# Reading a nanobody interface, one mutation at a time

The target is the periplasmic component of an ABC-type cobalt transport system from Gammaproteobacteria, and the sequence shown may be only one domain of it.

Target sequence: MKKSILASLLLATAVSAPALAHTLWVVPSHFVLSKTGSWVSADISAANMTFVADKGIPVDNVVLYTPDGKKQAIEHKYQGKRKSQVDAELNAEGTYKLELGGPVRFGTMYKVGDERKRLMADKKSRAKELPANATDVVTSQSRSRSVAFITVNKPTSEVLALKNEGLEFKSSVHPADIVAGEPVTFTFLVNGKALAGVELEVSYEGERYRDEAGRVQHKTDATGQFTYTPVEAGVFLIEASYSAKADSELADQIREGLTVTLEAALP

The binder is a nanobody, a single antibody domain that reaches its target mainly through three loops, CDR1 to CDR3. Residues are numbered sequentially along each chain as shown, not by an antibody scheme.

Starting binder sequence: EVQLVESGGGLVQPGGSLRLSCVGSGRTFKRAEMGWYRQAPGQEPEFLARIGTRRLAYYADSVKGRFTISRDLAKSTVYLQMDYLKPEDTAVYYCNAFDLLDGKTAWGQGTQVTVSS

The predicted pose of the binder on its target:
Amino acid sequence: MKKSILASLLLATAVSAPALAHTLWVVPSHFVLSKTGSWVSADISAANMTFVADKGIPVDNVVLYTPDGKKQAIEHKYQGKRKSQVDAELNAEGTYKLELGGPVRFGTMYKVGDERKRLMADKKSRAKELPANATDVVTSQSRSRSVAFITVNKPTSEVLALKNEGLEFKSSVHPADIVAGEPVTFTFLVNGKALAGVELEVSYEGERYRDEAGRVQHKTDATGQFTYTPVEAGVFLIEASYSAKADSELADQIREGLTVTLEAALP
Amino acid sequence: EVQLVESGGGLVQPGGSLRLSCVGSGRTFKRAEMGWYRQAPGQEPEFLARIGTRRLAYYADSVKGRFTISRDLAKSTVYLQMDYLKPEDTAVYYCNAFDLLDGKTAWGQGTQVTVSS
């Protein structure tokens, strides 16, 4: 009991420390547009300071969902040193979803002596690559997504529908109708189930210009809910994470991650 | 769960005005997005206007500039102000409520508007 608890805690700490040094986000240039045929640009970065670009990342997995829930091809992509960018022309009225990430990944952490090592392997495939003297072997299944929404004139809800896969959210207020000073209730779900204990951090733009960053840390309540009131108008980020033990054919534990970029309008 | 009752319909002359009311009840009314639709005999329902839970409002092109949606949360009521009415506006007018958290839609029973000399 104590050994397995300590091993799980150590692995969670070791795996999460390097990954948590940078937060992945997607920030569209516009959250609301008044007419079809408008262009939107989106910045994508893995960064320590919210919305201050630091590392460009591959954008092969960026998807734009149109208001009817279908995918639109993104023809204009660029991976820079500090950030990646995509451009899209928005030819339908309604709410679009811009989504980065999504594939399930497996990693196996182990030790040889005092050295920590990592394989890109699940529980079935690790045996071919795991050395005979490996100790403290833990295989993790991870999935991470970053999402943002753009509304052209008419707010619609098709892209807000759950896929019941991974870490997702629902909001009591349409993304285009969030206003500073007014509370928003979010429900967080893992594989379609609203769960308590989803870890949340909310940050908003301008951290480097304030004496305090102003981040809010919470966990979802018994109904999977968290209520947040944006402090001021502007862009904010919700980072949600969920970890649980899993003893499956493929993994010893799961990690689900989601970042949501939203904008609060002036009152 | 959400129950809606429309009122304020009636007979009006072309160029006139009417204000429709939709009184809502139920525990989730205040968080619902509210909309107005109309249906003339033998026609498909036509979207007119929608108002979000805060202040976002959207209108169909056919009524933009003539119709105004508004809401009073204290009175649990949504309004449709209709100005410069035309005979083509004759229809049964319905309000609806859509709850973003549970995905459920509720409809009212409708109120008749007749625009005629």
């Amino acid at each position: 009991m104590k050994k397995s608890i300590l091993a799980s805690l150590l692995l969670a700490t070791a795996v999460s420390a390097p990954a948590l040094a940078h937060t992945l986000w997607v920030v569209p240039s516009h959250f609301v547009l008044s007419k079809t045929g408008s262009w939107v640009s989106a910045d994508i970065s893995a960064a320590n300071m919210t919305f201050v670009a630091d590392k460009g990342i591959p954008v092969d997995n960026v998807v734009l969902y149109t208001p009817d829930g279908k995918k639109q091809a993104i023809e204009h992509k660029y991976q820079g040193k500090r950030k990646s960018q995509v451009d899209a022309e928005l030819n339908a009225e309604g709410t679009y979803k811009l989504e980065l990430g999504g594939p399930v990944r497996f990693g196996t952490m182990y030790k040889v002596g005092d050295e920590r090592k990592r394989l890109m392997a699940d529980k079935k495939s690790r045996a071919k690559e795991l050395p005979a003297n490996a100790t403290d072997v833990v295989t993790s299944q991870s999935r991470s997504r970053s999402v943002a929404f753009i509304t052209v004139n008419k707010p619609t809800s098709e892209v807000l529908a759950l896929k019941n896969e991974g870490l997702e959210f629902k909001s009591s207020v349409h993304p285009a109708d969030i206003v500073a000073g007014e509370p928003v209730t979010f429900t967080f779900l893992v594989n379609g189930k609203a769960l308590a204990g989803v870890e949340l951090e909310v940050s908003y733009e301008g951290e480097r210009y304030r004496d305090e960053a102003g981040r809010v840390q919470h966990k979802t309540d018994a109904t999977g809910q968290f209520t947040y009131t944006p402090v001021e108008a502007g862009v904010f980020l919700i980072e949600a994470s969920y970890s649980a033990k899993a003893d499956s054919e493929l993994a010893d534990q799961i990690r689900e991650g989601l970042t949501v970029t939203l904008e609060a309008a002036l009152p | 769960e959400v129950q809606l009752v429309e009122s304020g319909g009636g007979l009006v002359q072309p160029g006139g005005s009417l204000r429709l009311s939709c009184v809502g009840s139920g525990r989730t009314f205040k968080r619902a997005e509210m909309g107005w639709y109309r249906q003339a005999p033998g026609q498909e329902p036509e979207f007119l206007a929608r108002i979000g839970t805060r202040r976002l409002a959207y209108y169909a092109d056919s009524v933009k500039g003539r119709f105004t949606i508004s809401r009073d949360l204290a009175k649990s009521t949504v309004y449709l102000q209709m100005d410069y009415l035309k005979p083509e506006d004759t229809a049964v007018y319905y309000c609806n409520a859509f709850d973003l958290l549970d995905g459920k839609t509720a409809w009212g029973q409708g109120t008749q508007v007749t625009v005629s000399s």

The site combines strand and loop residues of the target. Lys170, Ser171 and Ser172 lead into Val173 and His174, with Ala176, Asp177, Val179, Glu182 and Pro183 close behind. Asn153, Lys154 and Pro155 lie to one side with Glu93, and Leu266 and Pro267 sit near the chain's end. In the starting model, the binder's CDR2 covers Asp177 and its surroundings, while Leu100 and Leu101 of CDR3 cover the stretch from Lys170 to His174.

Every structure and every outcome below is a structure prediction model's view of the interface, not a laboratory result. Each variant is compared with the template, meaning the best design so far. Try answering each question before reading on.

## Phenylalanine in place of Leu100

Does putting phenylalanine in place of the binder's Leu100 strengthen or weaken the complex with the target?

Prediction: it weakens it, by a large margin, so the template stays as it is. Leu100, in CDR3, packs against the target's Val173 and His174. With phenylalanine there, the model no longer settles on a convincing placement of the binder. Both side chains are nonpolar, so the likely problem is size: the aromatic ring is bulkier than leucine and may not fit.

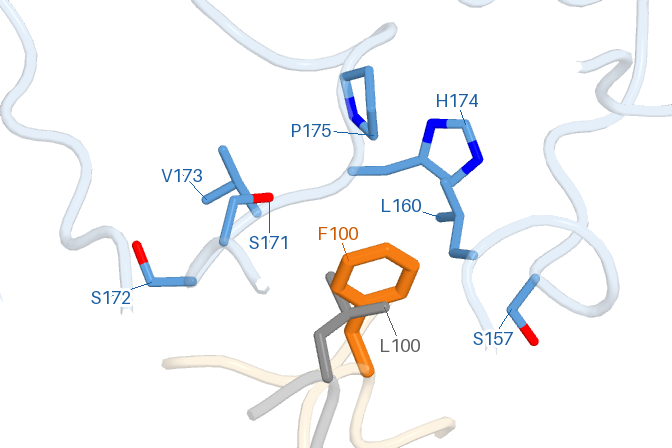
Phenylalanine in place of the binder's Leu100 (old side chain gray, new one orange), near target residues including Val173 and His174 (blue). The close-ups each come from a single predicted structure, whose polar contacts are dashed; only those that persist from model to model count as bonds in the text.

## Valine in place of Leu101

What happens to affinity for the target when valine replaces the binder's Leu101?

Prediction: affinity falls, plainly though not drastically, and the template is kept. Leu101 is the next CDR3 residue along, resting on the target's Lys170, Ser171 and Ser172. The variant has no reliable modelled pose, so its own contacts can't be read. Valine is nonpolar but shorter, and probably covers less of this surface.

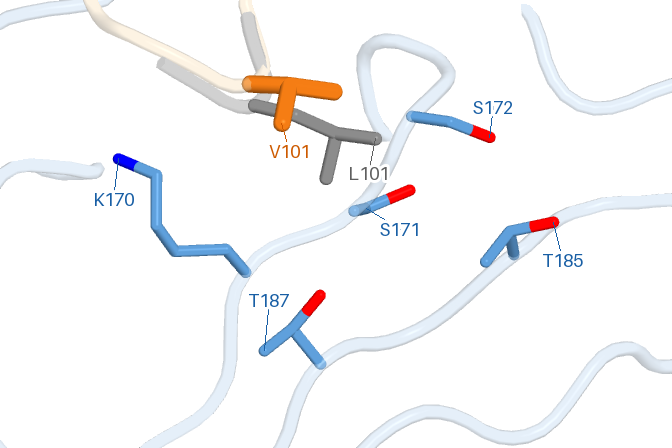
Valine in place of the binder's Leu101, with target residues Lys170, Ser171, Ser172, Thr185 and Thr187.

## Isoleucine in place of Leu100

Tell me whether isoleucine in place of the binder's Leu100 affects how the binder binds the target.

Prediction: it seems to, and binding weakens greatly, so Leu100 remains in the template. Leucine's contacts with the target's Val173 and His174 give way to a pose the model can't support. Isoleucine matches leucine in size and greasiness but branches closer to the backbone. The inference is that shape matters here, not just nonpolar character.

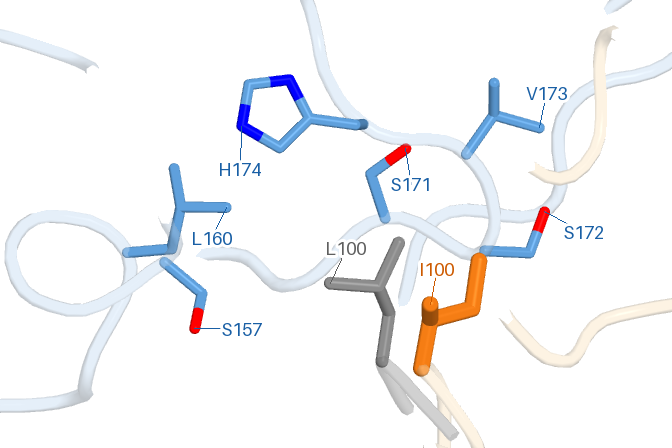
Isoleucine in place of the binder's Leu100, laid onto the earlier design's pose, near target residues including Val173 and His174.

## Aspartate in place of Leu101

Does aspartate in place of the binder's Leu101 strengthen or weaken the complex with the target?

Prediction: it weakens it by a large margin, and the template doesn't change. Leu101 packs on the target's Lys170, Ser171 and Ser172, and the variant loses any dependable placement there. Aspartate is small and charged, a poor substitute for nonpolar packing. The positive charge of the neighboring Lys170 might seem to invite it, but evidently isn't enough in the model.

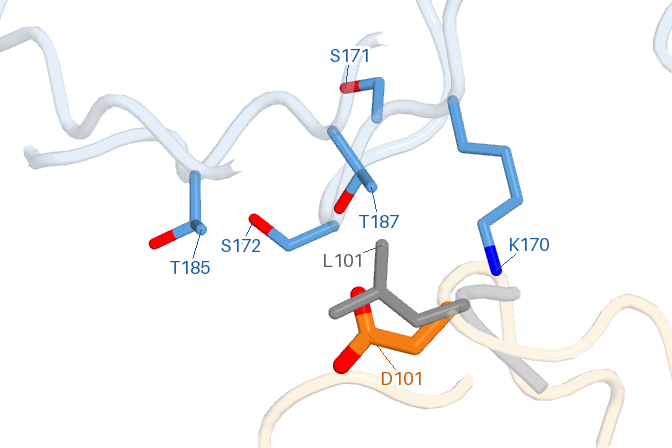
Aspartate in place of the binder's Leu101, with target residues Lys170, Ser171, Ser172, Thr185 and Thr187.

## Proline in place of Leu56

What happens to affinity for the target when proline replaces the binder's Leu56?

Prediction: affinity falls sharply, and leucine stays. Leu56 sits in CDR2, where its side chain packs on the target's Pro155, Ala176 and Asp177 while its backbone hydrogen-bonds to Asp177. Confidence in the docked arrangement disappears with the mutation. Proline is smaller and its ring stiffens the backbone, so both kinds of contact may suffer.

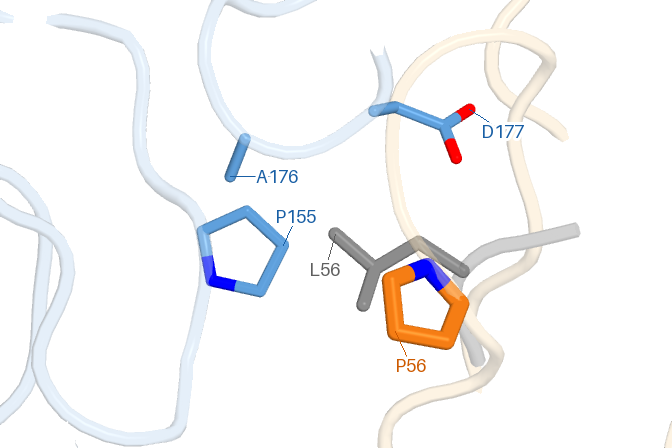
Proline in place of the binder's Leu56, laid onto the earlier design's pose, with target residues Pro155, Ala176 and Asp177.

## Isoleucine in place of Arg55

Tell me whether isoleucine in place of the binder's Arg55 affects how the binder binds the target.

Prediction: it seems to, and binding improves. This variant becomes the new template. Arg55, in CDR2, uses its side chain to hydrogen-bond to the backbone of the target's Leu266 and Pro267. Isoleucine gives those bonds up and packs on the target's Val179 instead, while the backbone hydrogen bond to Asp177 remains. A plausible reading is that a nonpolar side chain suits the nonpolar valine, and that this outweighs the lost bonds.

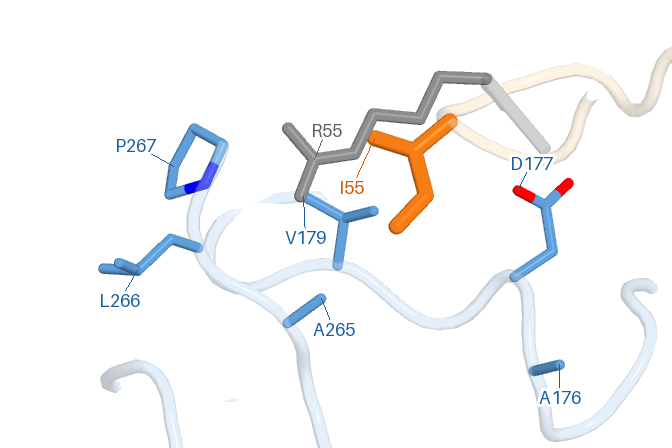
Isoleucine in place of the binder's Arg55, near target residues including Asp177, Val179, Leu266 and Pro267.

## Threonine in place of Ile55

Does threonine in place of the binder's new Ile55 strengthen or weaken the complex with the target?

Prediction: it weakens it by a large margin, so Ile55 is retained. Isoleucine packs on the target's Val179, and its backbone bonds to Asp177; the threonine variant yields no trustworthy pose. Threonine is smaller and more polar, so poorer packing on the valine would be expected. The contacts alone don't explain so large a drop.

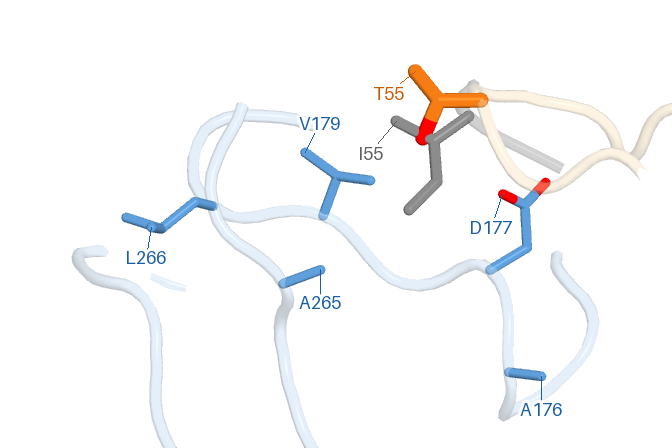
Threonine in place of the binder's Ile55, with target residues Ala176, Asp177, Val179, Ala265 and Leu266.

## Aspartate in place of Glu33, with phenylalanine in place of Leu56

What happens to affinity for the target when aspartate replaces the binder's Glu33 and phenylalanine replaces its Leu56?

Prediction: affinity falls steeply, and neither mutation is carried forward. Glu33, in CDR1, makes only marginal contact with the target's His174. Leu56 does more, packing on Pro155, His174 and Asp177 and keeping its backbone hydrogen bond to Asp177. The model can't place the double variant with confidence. The bulkier ring at position 56 is a natural suspect, but the two changes came together and can't be separated.

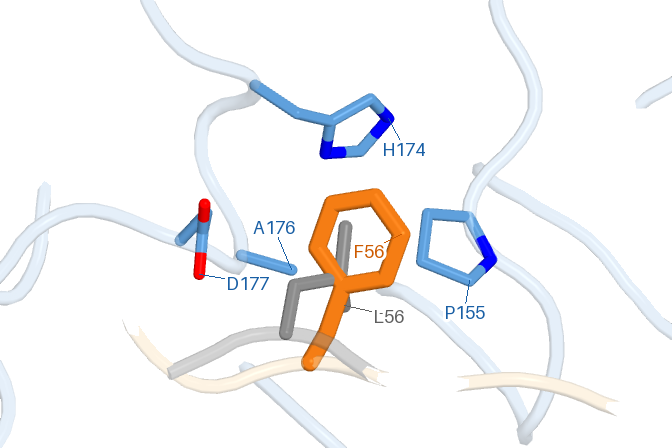
Phenylalanine in place of the binder's Leu56, with target residues Pro155, His174, Ala176 and Asp177.

## Leucine in place of Arg54, with valine in place of Leu101

Tell me whether leucine in place of the binder's Arg54, together with valine in place of its Leu101, affects how the binder binds the target.

Prediction: it seems to, and binding weakens greatly; the template stands. Arg54, in CDR2, packs on the target's Asp177, Val179 and Glu182, and its side chain hydrogen-bonds to the backbone of Pro183. Leucine can't make that bond, nor offer a positive charge beside two acidic residues. Valine at 101 was already predicted to be harmful by itself in the starting design, so the loss can't be assigned to position 54 alone.

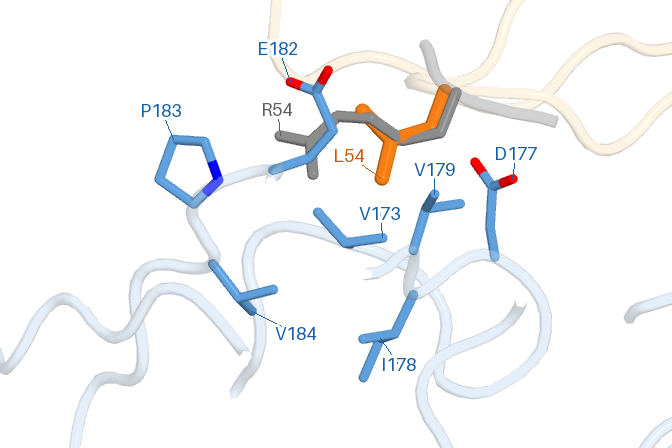
Leucine in place of the binder's Arg54, near target residues including Asp177, Val179, Glu182 and Pro183.

## Tryptophan in place of Ile55, with asparagine in place of Phe98

Does tryptophan in place of the binder's Ile55, with asparagine in place of its Phe98, strengthen or weaken the complex with the target?

Prediction: it weakens it by a large margin, and both original residues stay. Ile55 packs on the target's Val179, and Phe98, in CDR3, packs on Ser157. Neither contact can be traced in the variant, which lacks a firm pose. Tryptophan is much larger than isoleucine, and asparagine swaps an aromatic ring for a small polar group. Either could hurt, and this pair doesn't say which does.

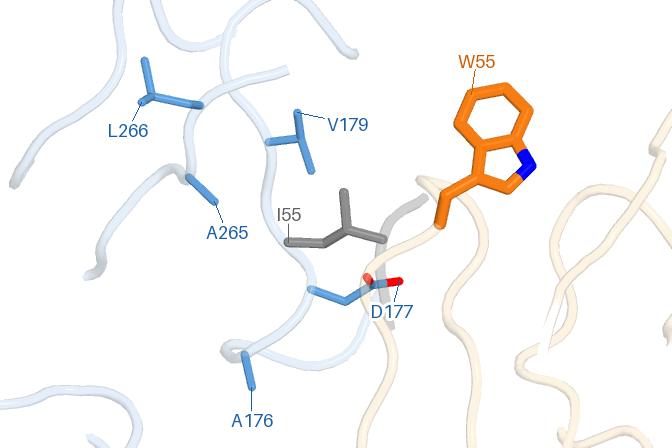
Tryptophan in place of the binder's Ile55, with target residues Ala176, Asp177, Val179, Ala265 and Leu266.

## Tyrosine in place of Gly52

What happens to affinity for the target when tyrosine replaces the binder's Gly52?

Prediction: affinity rises, and the variant becomes the template. Gly52, in CDR2, has no side chain and makes only slight contact with the target's Asp177. Tyr52 packs on Pro155 and Asp177, and its side chain hydrogen-bonds to the backbone of Pro155. The binder's Leu56 and Tyr58 give up their own packing on Pro155, while Tyr58 gains packing on Glu93. Tyrosine probably helps by pairing an aromatic surface with a polar group where there was neither.

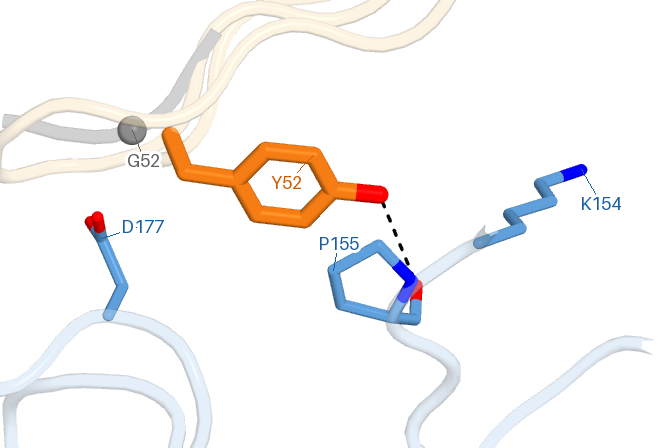
Tyrosine in place of the binder's Gly52, with target residues Lys154, Pro155 and Asp177.

## Valine in place of Leu56

Tell me whether valine in place of the binder's Leu56 affects how the binder binds the target.

Prediction: it seems to, and binding weakens greatly, leaving the template as it was. Leu56 now packs on the target's Ala176 and Asp177, with its backbone still bonded to Asp177. The valine variant can't be docked with any certainty. Valine is nonpolar too, so its shorter reach is the likeliest fault, though the size of the drop is more than these contacts explain.

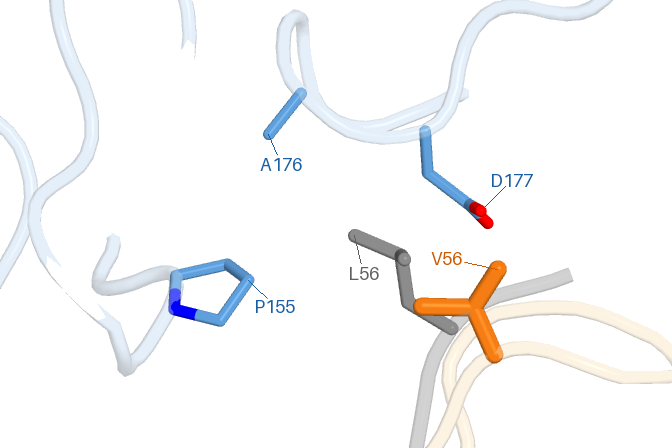
Valine in place of the binder's Leu56, laid onto the earlier design's pose, with target residues Pro155, Ala176 and Asp177.

## Lysine in place of Arg54, with glutamate in place of Ile55

Does lysine in place of the binder's Arg54, with glutamate in place of its Ile55, strengthen or weaken the complex with the target?

Prediction: it weakens it by a large margin, and neither mutation is kept. Arg54 packs on the target's Val173, Asp177, Val179 and Glu182 and bonds to the backbone of Pro183; Ile55 packs on Val179. The double variant has no well-supported pose. Lysine at least preserves the positive charge, whereas glutamate puts a negative one near Val179 and the acidic Asp177. That makes glutamate the more obvious liability, but the pair doesn't isolate it.

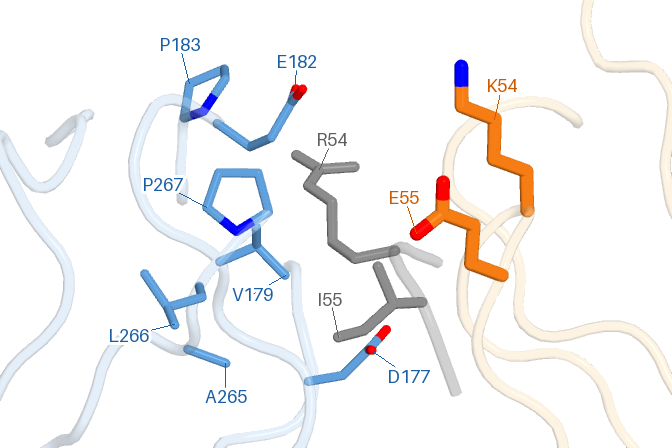
Lysine in place of the binder's Arg54 and glutamate in place of its Ile55, laid onto the earlier design's pose, near target residues including Asp177, Val179, Glu182 and Pro183.

## Valine in place of Thr53, with tryptophan in place of Gly103

What happens to affinity for the target when valine replaces the binder's Thr53 and tryptophan replaces its Gly103?

Prediction: affinity rises, and both mutations enter the template. Position 53, in CDR2, keeps the same backbone hydrogen bond to the target's Asp177. Gly103, in CDR3, only grazes Lys170, whereas Trp103 packs on Ser157, Leu160 and Ala161. The binder's Phe98 also gains packing on Ser157, while Leu100 loses its contact with Ser172. The new contacts point towards the large aromatic tryptophan, but valine's share remains unknown.

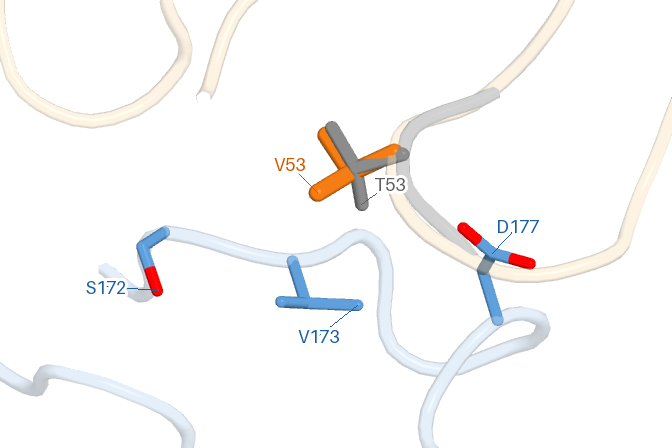
Valine in place of the binder's Thr53, with target residues Ser172, Val173 and Asp177.

## Threonine in place of Leu100

Tell me whether threonine in place of the binder's Leu100 affects how the binder binds the target.

Prediction: it seems to, and binding weakens greatly; leucine stays in the template. Leu100 still packs on the target's Val173 and His174, and the threonine variant loses a credible pose. Threonine is smaller and more polar, so it likely fills this nonpolar contact poorly.

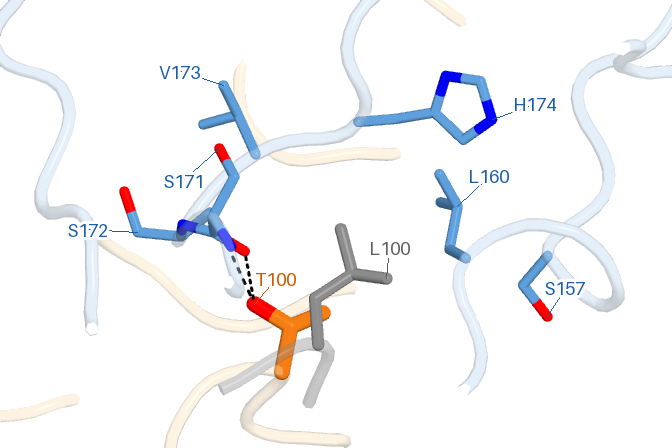
Threonine in place of the binder's Leu100, near target residues including Val173 and His174.

## Threonine in place of Ile55, in the newer template

Does threonine in place of the binder's Ile55 strengthen or weaken the complex with the target, now that positions 52, 53 and 103 have changed?

Prediction: it does neither; the two come out about the same, and the template keeps isoleucine. Threonine gives up the packing on the target's Val179 but holds the backbone hydrogen bond to Asp177. The same swap was predicted to be very damaging in the earlier template. Perhaps the contacts added since then make the complex more tolerant, though the contacts don't prove it.

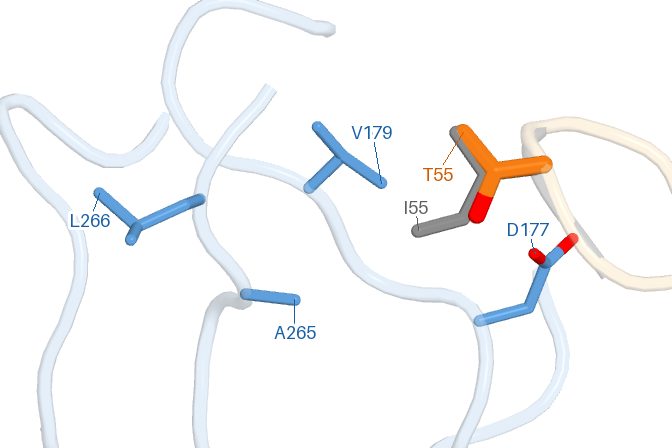
Threonine in place of the binder's Ile55, with target residues Asp177, Val179, Ala265 and Leu266.

## Tyrosine in place of Phe98

What happens to affinity for the target when tyrosine replaces the binder's Phe98?

Prediction: affinity falls sharply, and phenylalanine stays. Phe98 packs on the target's Ser157, and the tyrosine variant is left without a clear pose. Tyrosine keeps the ring and adds one polar hydroxyl, which may be unwelcome here. That single contact doesn't account for so large an effect.

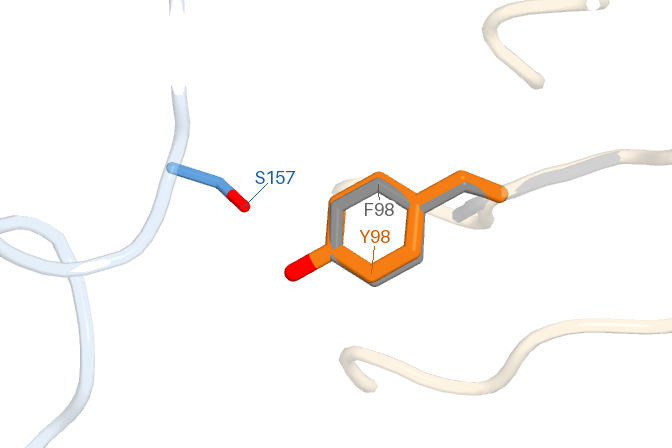
Tyrosine in place of the binder's Phe98, laid onto the earlier design's pose, with target residue Ser157.

## The design that remains

The overall best is the template that came from valine at 53 and tryptophan at 103. It differs from the start by Tyr52, Val53, Ile55 and Trp103, and is predicted to bind far better, with a confident modelled interface.

Final binder sequence: EVQLVESGGGLVQPGGSLRLSCVGSGRTFKRAEMGWYRQAPGQEPEFLARIYVRILAYYADSVKGRFTISRDLAKSTVYLQMDYLKPEDTAVYYCNAFDLLDWKTAWGQGTQVTVSS

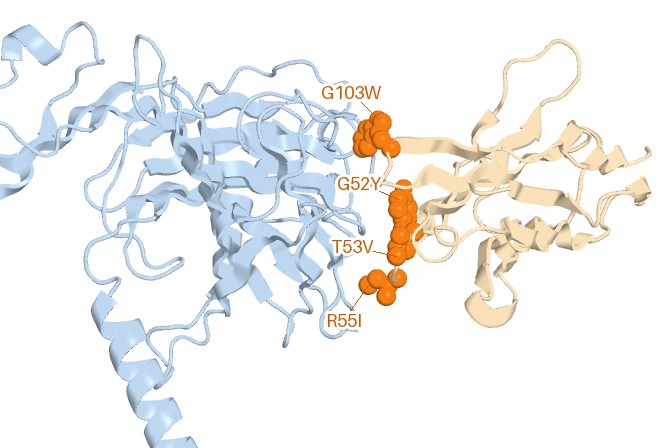
The whole final complex, with the target pale blue, the binder pale orange, and the side chains that differ from the start shown as orange spheres.

## What this target wants from a binder

The predictions favor a CDR2 that holds the target's Asp177 through its backbone, with side chains chosen for their neighbors. Position 52 benefits from tyrosine, which reaches Pro155. Position 56 favors leucine: valine and proline each fail alone, and phenylalanine fails in a pair. Position 55 favors isoleucine over arginine, beside Val179. Threonine there is harmful in one template and neutral in another, while tryptophan and glutamate appear only in failing pairs.

Arginine at 54 looks well matched to Asp177, Glu182 and the backbone of Pro183, but its replacements were only tried alongside other mutations, so its importance is likely rather than shown. Tyr58, which hydrogen-bonds to Glu93, was never changed.

In CDR3, the predictions favor leucine at 100, against Val173 and His174, where phenylalanine, isoleucine and threonine all fail. They also favor leucine at 101, over Lys170 to Ser172, where valine is worse and aspartate much worse. Phenylalanine suits position 98 better than tyrosine does. A large aromatic at 103 appears useful beside Ser157, Leu160 and Ala161, though it arrived together with Val53.

What to avoid, then, is disturbing the leucines, even with close relatives, or placing a negative charge at position 101. The more promising openings were glycines that barely met the target, where a well-placed aromatic side chain could add contact.